A tryptophan marked one end of the site on the target, a sugar dehydrogenase from Cyanophyceae. It sat in a loop just beyond a largely hydrophobic strand flanked by helices.

Target sequence: MYQEFQQRQALIIGGSSGIGQTVAETLLNYGASVTVVARNSEKLQAVLSHLEQFGKVQGWQADISNRQETSRFVERIANELPSVHYLVNSAGVFLPKTFLDHSEADYDLYLNINHGTFFATQQVVRNMAQRGQGGAIVNIGSMWAHQAVLATPSSAYSMAKAGLHSLTQHLALELSSQEELNIKRSRE

Starting minibinder, 65 residues: SSSRKYFELSFAYFDDDDHEEPLFISFSIDPDDPKEVEKLVKIIIALLSKEFSDDDIEAVVEELR

Predicted starting complex, target first:
Amino acid sequence: MYQEFQQRQALIIGGSSGIGQTVAETLLNYGASVTVVARNSEKLQAVLSHLEQFGKVQGWQADISNRQETSRFVERIANELPSVHYLVNSAGVFLPKTFLDHSEADYDLYLNINHGTFFATQQVVRNMAQRGQGGAIVNIGSMWAHQAVLATPSSAYSMAKAGLHSLTQHLALELSSQEELNIKRSRE
Amino acid sequence: SSSRKYFELSFAYFDDDDHEEPLFISFSIDPDDPKEVEKLVKIIIALLSKEFSDDDIEAVVEELR
């Protein structure tokens, strides 16, 4: 049983998805408080009605592929989640197309989700640094809409997915060794 | 079933324990199979908790293959 989750806060972006919802339920069962973020208000409310029986949960409606909604969401993280300890990035979309068939709108959709993920993560990291108690981030990089028996062309999707994982790699390096964040290991 | 989907996980920690580098853990699951989703969530929870070893993660990943 994971006792470290007791009385800690988690933010789950994309928490109305099957994986994100299951992570939320499991963390609630271990005594964490959870904020679930989803773009669809009706699906979010149904998920919250289910999750409330497991623990302290709240829901925020935000579409992080929308720049104005992202800005408001980031501000809300700053003001309302100062104690956040866990971030789960689970938001995504998969619209397979050949390389030659990608439109600018297709490309921008993937990058706008990455934009929203980047700045939400940035604010969470700011909150973690100000709190000085560390934290953890998990990025769930992809889910296919197609059956596993088909290799699907997805160049823009794959480029955006690689960007998300590259961000995680750089965060692991920067945050473990950056003096400005005052997350230095005590020399005991 | 032929409904399996492919995904990757990565993670980062902000305390200074051994400077763990994120790993890309690639495997496929059937997202409509609750048991496979449960196994994936166990990996995610272990990563969040830092109560794991590389051998523990490898064992769960192998079980999902």

The binder's first strand paired with the target's through backbone hydrogen bonds, joining binder E8, S10 and A12 to target G141, N139 and I137. Binder K5 and Y6 lay against the tryptophan, W144, while the binder's first helix covered target residues including F5, I19, V23 and L27. All structures and binding outcomes here came from computation, not experiment.

Each variant was made from the template, meaning the best design at that point.

## Variant 1: D17->Q/E20->A

Built from the starting design, D17->Q/E20->A was predicted to be the stronger binder. Binder Q17 gave up the aspartate's salt bridge to target R185 and only brushed S176 and S177. Binder A20 lay lightly against target A172, L173 and S176. Shedding charge from this acidic loop may have helped, though neither mutation was tested alone. Both were carried forward.

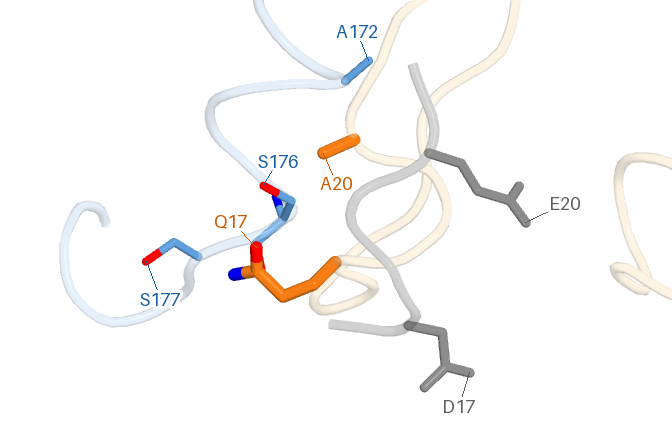
D17->Q/E20->A with the old binder overlaid on the new pose: old side chains gray, new ones orange, and target A172, S176 and S177 blue. Dashes in these pictures mark polar contacts in a single prediction; the text counts only contacts that most of the models share.

## Variant 2: P22->F/S49->Y

Against the template, the computed outcome for P22->F/S49->Y was a wash. Binder position 22 kept target Q169 and traded A172 for T168 and I183, while binder Y49 met the same target residues as the serine. The pose shifted, binder Y6 lost target W144, and the template stood.

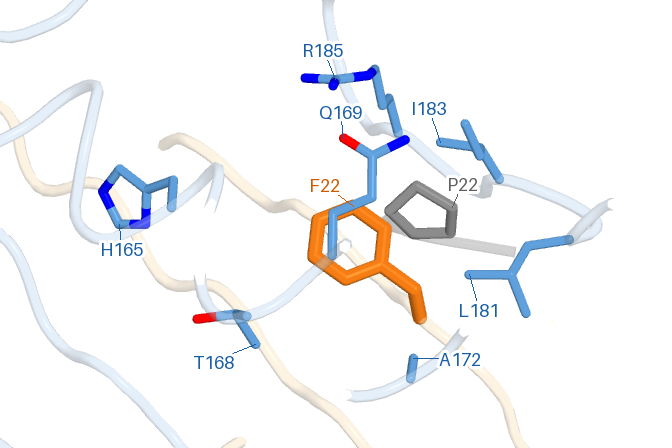
P22->F with target T168, Q169, A172 and I183.

## Variant 3: I45->F/E51->D

Engineering in I45->F/E51->D gave the target a looser predicted partner. Binder F45 reached target V23 but lost Y2. Binder D51 also left Y2 and placed its negative charge near target E4. The lost packing or the repulsion could have been responsible, and both mutations were dropped.

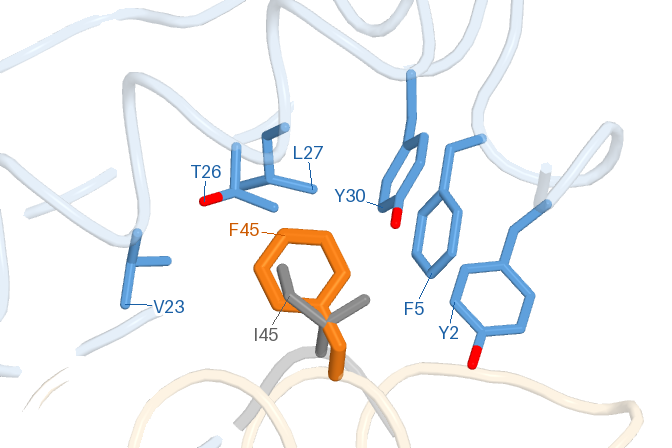
I45->F with target Y2, F5, V23, T26, L27 and Y30.

## Variant 4: Y6->K/S49->I

In the template, Y6->K/S49->I seemed inconsequential for modelled binding and was not kept. Binder K6 retained target M143 but lost the tyrosine's contact with W144. Binder I49 touched target Y2, E4 and F5, just as serine and tyrosine had, suggesting little reward for bulk at this loop position.

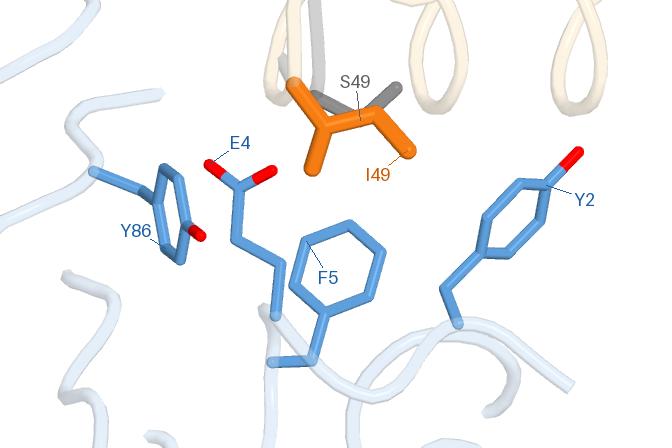
S49->I with target Y2, E4, F5 and Y86.

## Variant 5: L9->I

Between the template and L9->I, the better predicted binder was the template. Binder L9 had rested on target I140, whereas I9 only grazed N139, and neighbouring binder F7 lost I140 too. Isoleucine branches closer to the backbone, so it probably could not fill the space that leucine reached from the paired strand.

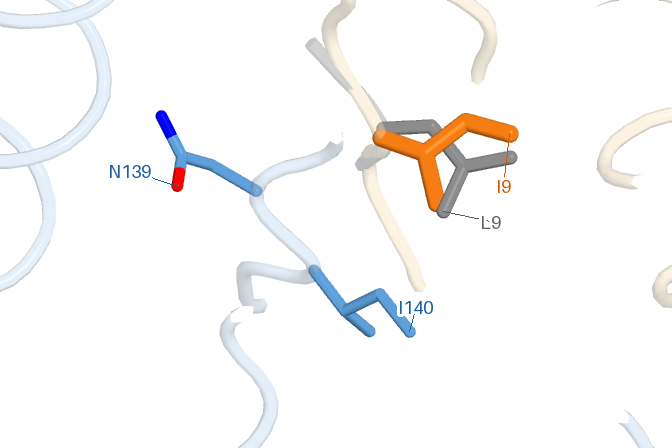
L9->I with target N139 and I140.

## Variant 6: E8->H/L48->F

The E8->H/L48->F variant was computed to be neither stronger nor weaker than the template. Binder H8 kept the backbone bond to target G141 but lost hydrogen bonds to H146 and H165. In the helix, binder F48 added target A136, while binder I44 lost target V23 and I140. Gains and losses may have cancelled, and the template stayed.

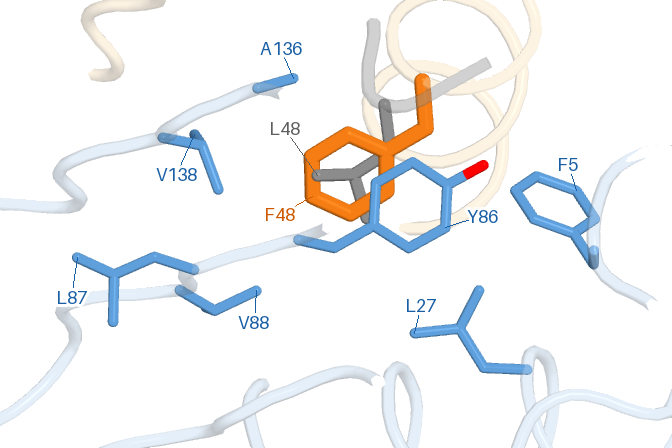
L48->F with target F5, L27, Y86, V88, A136 and V138.

## Variant 7: L47->A

The predicted outcome for L47->A was a large gain over the template. In the binder's helix, L47 had scarcely reached target V138, and A47 made no lasting target contact. Elsewhere, binder A20 gained a backbone hydrogen bond to target L173, and binder F52 settled on target Y2. The smaller side chain may have let the binder seat better, but the local contacts did not explain so large an effect. This became the template.

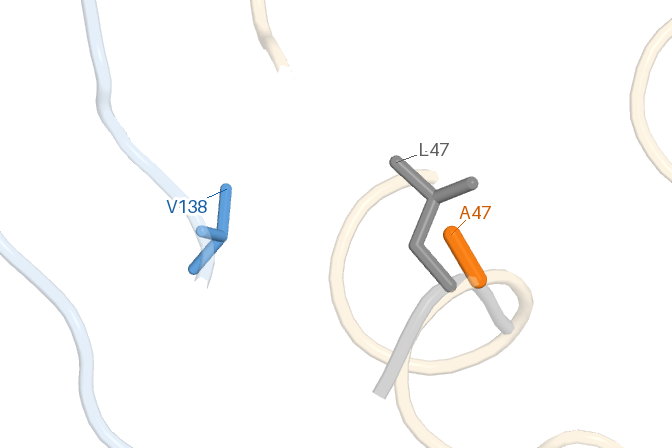
L47->A with target V138.

## Variant 8: Q17->E

With Q17->E engineered in, the binder was expected to be an unchanged partner. Binder Q17 had by now formed a backbone hydrogen bond with target S176, while E17 only skimmed S176 and Q178. That loop bond apparently mattered little, and glutamine stayed.

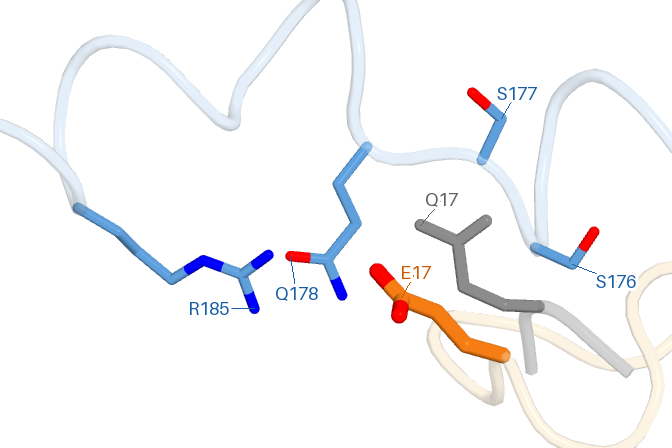
Q17->E with target S176, S177, Q178 and R185.

## Variant 9: E8->N

Placed in the template, E8->N appeared neutral for predicted binding and was not adopted. Binder N8 lost the hydrogen bond to target H146 and lay against H165. Like glutamate and histidine, it kept the backbone bond to target G141, which probably mattered more than the side chain.

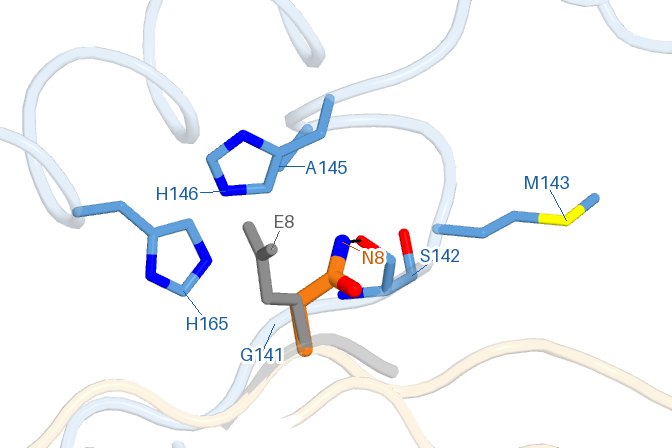
E8->N with target G141, H146 and H165.

## Variant 10: P22->E/F52->I

Of the template and P22->E/F52->I, the template was by far the better modelled binder. Binder E22 kept target Q169 and reached L181 but lost T168 and A172, while binder I52 still touched target Y2. The pose moved, breaking binder D15's backbone bond to target L175. Replacing rigid proline with a flexible, charged residue may have unsettled the loop, although losing the ring at 52 could also have contributed.

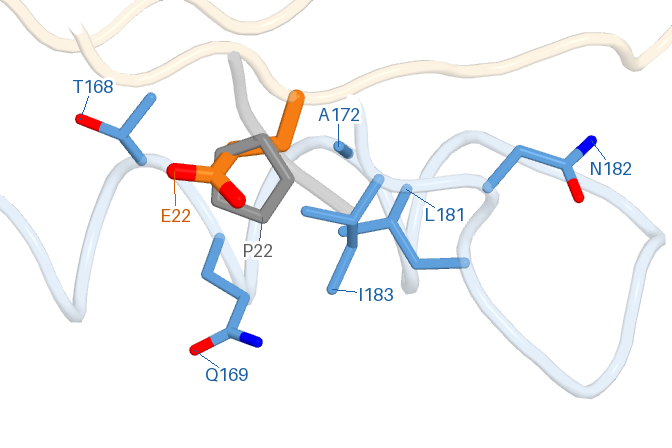
P22->E with target T168, Q169, A172 and L181.

## Variant 11: Q17->E/E21->L

Made from the template, Q17->E/E21->L was predicted to bind about equally. Binder E17 again lacked the backbone bond to target S176. Binder L21, like the glutamate before it, hardly reached target A172, so its hydrophobic side chain seemingly found little to cover. Neither mutation was kept.

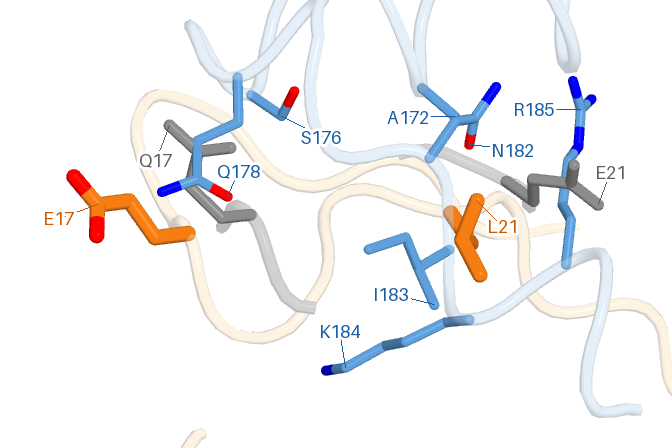
Q17->E/E21->L with target A172, S176 and Q178.

## Variant 12: Y6->L/L48->F

Relative to the template, the computed outcome for Y6->L/L48->F was a gain. Binder L6 exchanged the tyrosine's packing on target M143 for glancing contacts, while binder K5 moved onto target M143 and W144. Binder F48 kept target F5, Y86, A136 and V138 and added V88, plausibly filling this hydrophobic pocket better. However, F48 had brought no net gain in variant 6, with another partner mutation and an earlier template, so the credit stayed with the pair. Both were carried forward.

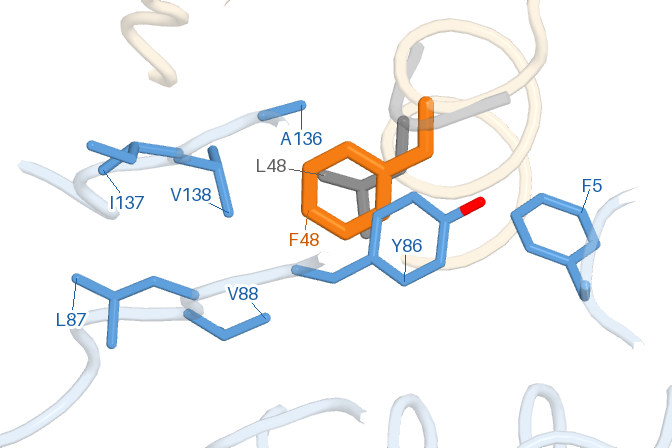
L48->F with target F5, Y86, V88, A136 and V138.

## Variant 13: L6->V/F52->L

Introducing L6->V/F52->L made the binder a looser partner in the prediction. Binder V6 remained marginal to the interface, and binder K5 lost target M143. Binder L52 only brushed target Y2, where phenylalanine had packed. Lost aromatic contact was a plausible cause, though not an isolated one, and the template was retained.

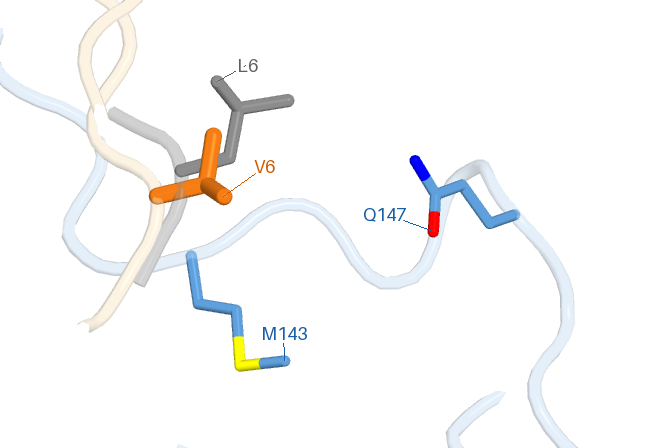
L6->V with target M143 and Q147.

## Variant 14: F7->Y

In the template, F7->Y seemed to make no difference to computed binding. On the binder's strand, Y7 kept target I19 and added I140 and S142, while binder K5 lost target M143. The hydroxyl was apparently tolerated without benefit, and phenylalanine stayed.

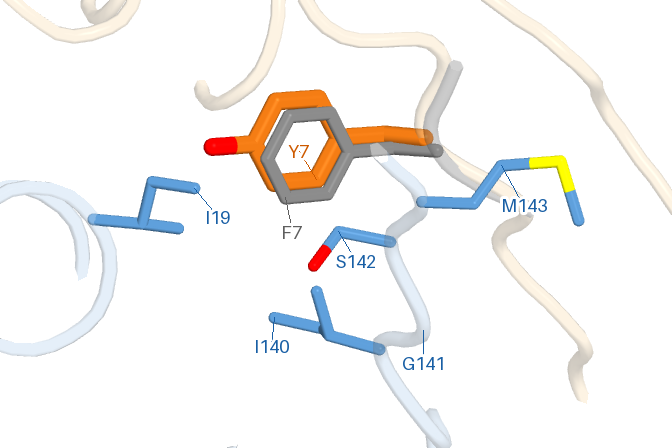
F7->Y with target I19, I140 and S142.

## Variant 15: F14->L/Q17->E

Between the template and F14->L/Q17->E, neither was the better predicted binder. Binder L14 kept the backbone bond to target G135 and the packing on M128 and L175, trading A129 and L181 for V125 and I137. Binder E17 this time bonded to the backbone of target S176. The pocket around position 14 appeared to accept either hydrophobic residue, and the template stood.

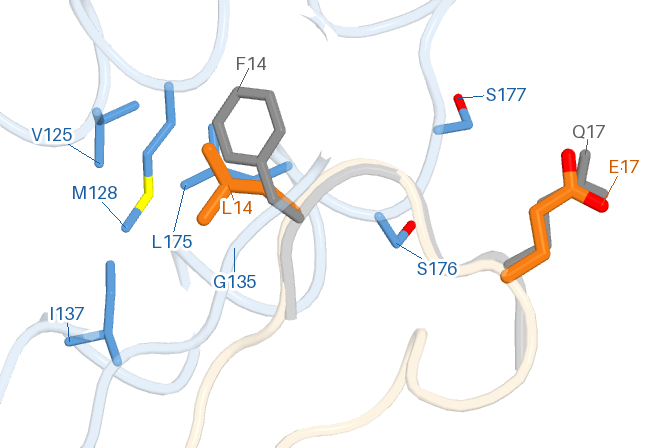
F14->L/Q17->E with target V125, M128, G135, I137, L175 and S176.

## The resulting design

Variant 12 was the best overall, carrying Y6->L/D17->Q/E20->A/L47->A/L48->F. It was predicted to bind far better than the starting design, and its interface was modelled with confidence.

Final sequence: SSSRKLFELSFAYFDDQDHAEPLFISFSIDPDDPKEVEKLVKIIIAAFSKEFSDDDIEAVVEELR

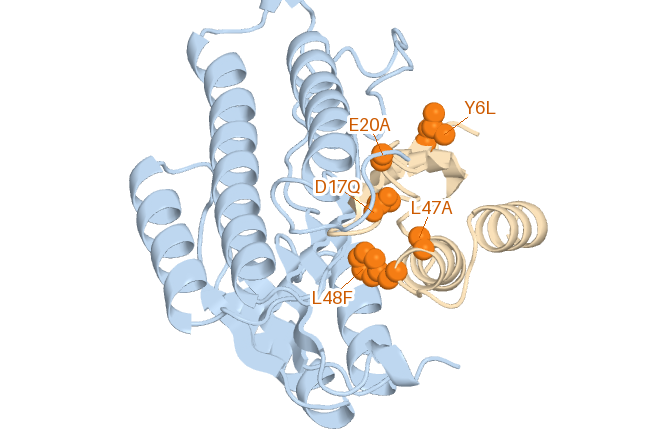
The final complex, with the target pale blue, the binder pale orange and side chains that differ from the start as orange spheres.

## What the target wanted

The predictions favored a binder strand paired through the backbone at positions 8, 10 and 12, with leucine at 9 reaching target I140. The side chain at 8 could vary, position 7 accepted either aromatic residue tried, and 14 accepted phenylalanine or leucine. On the binder's helix, hydrophobic V37, L40, V41, I44, I45 and F48 carried the packing. Alanine at 47 gave the clearest single gain, while leucine at 6 with phenylalanine at 48, and neutral residues at 17 and 20, helped as pairs.

The predictions argued against isoleucine at binder position 9. Less certainly, because the mutations came in pairs, they disfavored glutamate at 22, valine at 6, phenylalanine at 45, aspartate at 51 near target E4, and loss of the aromatic ring at 52 beside target Y2.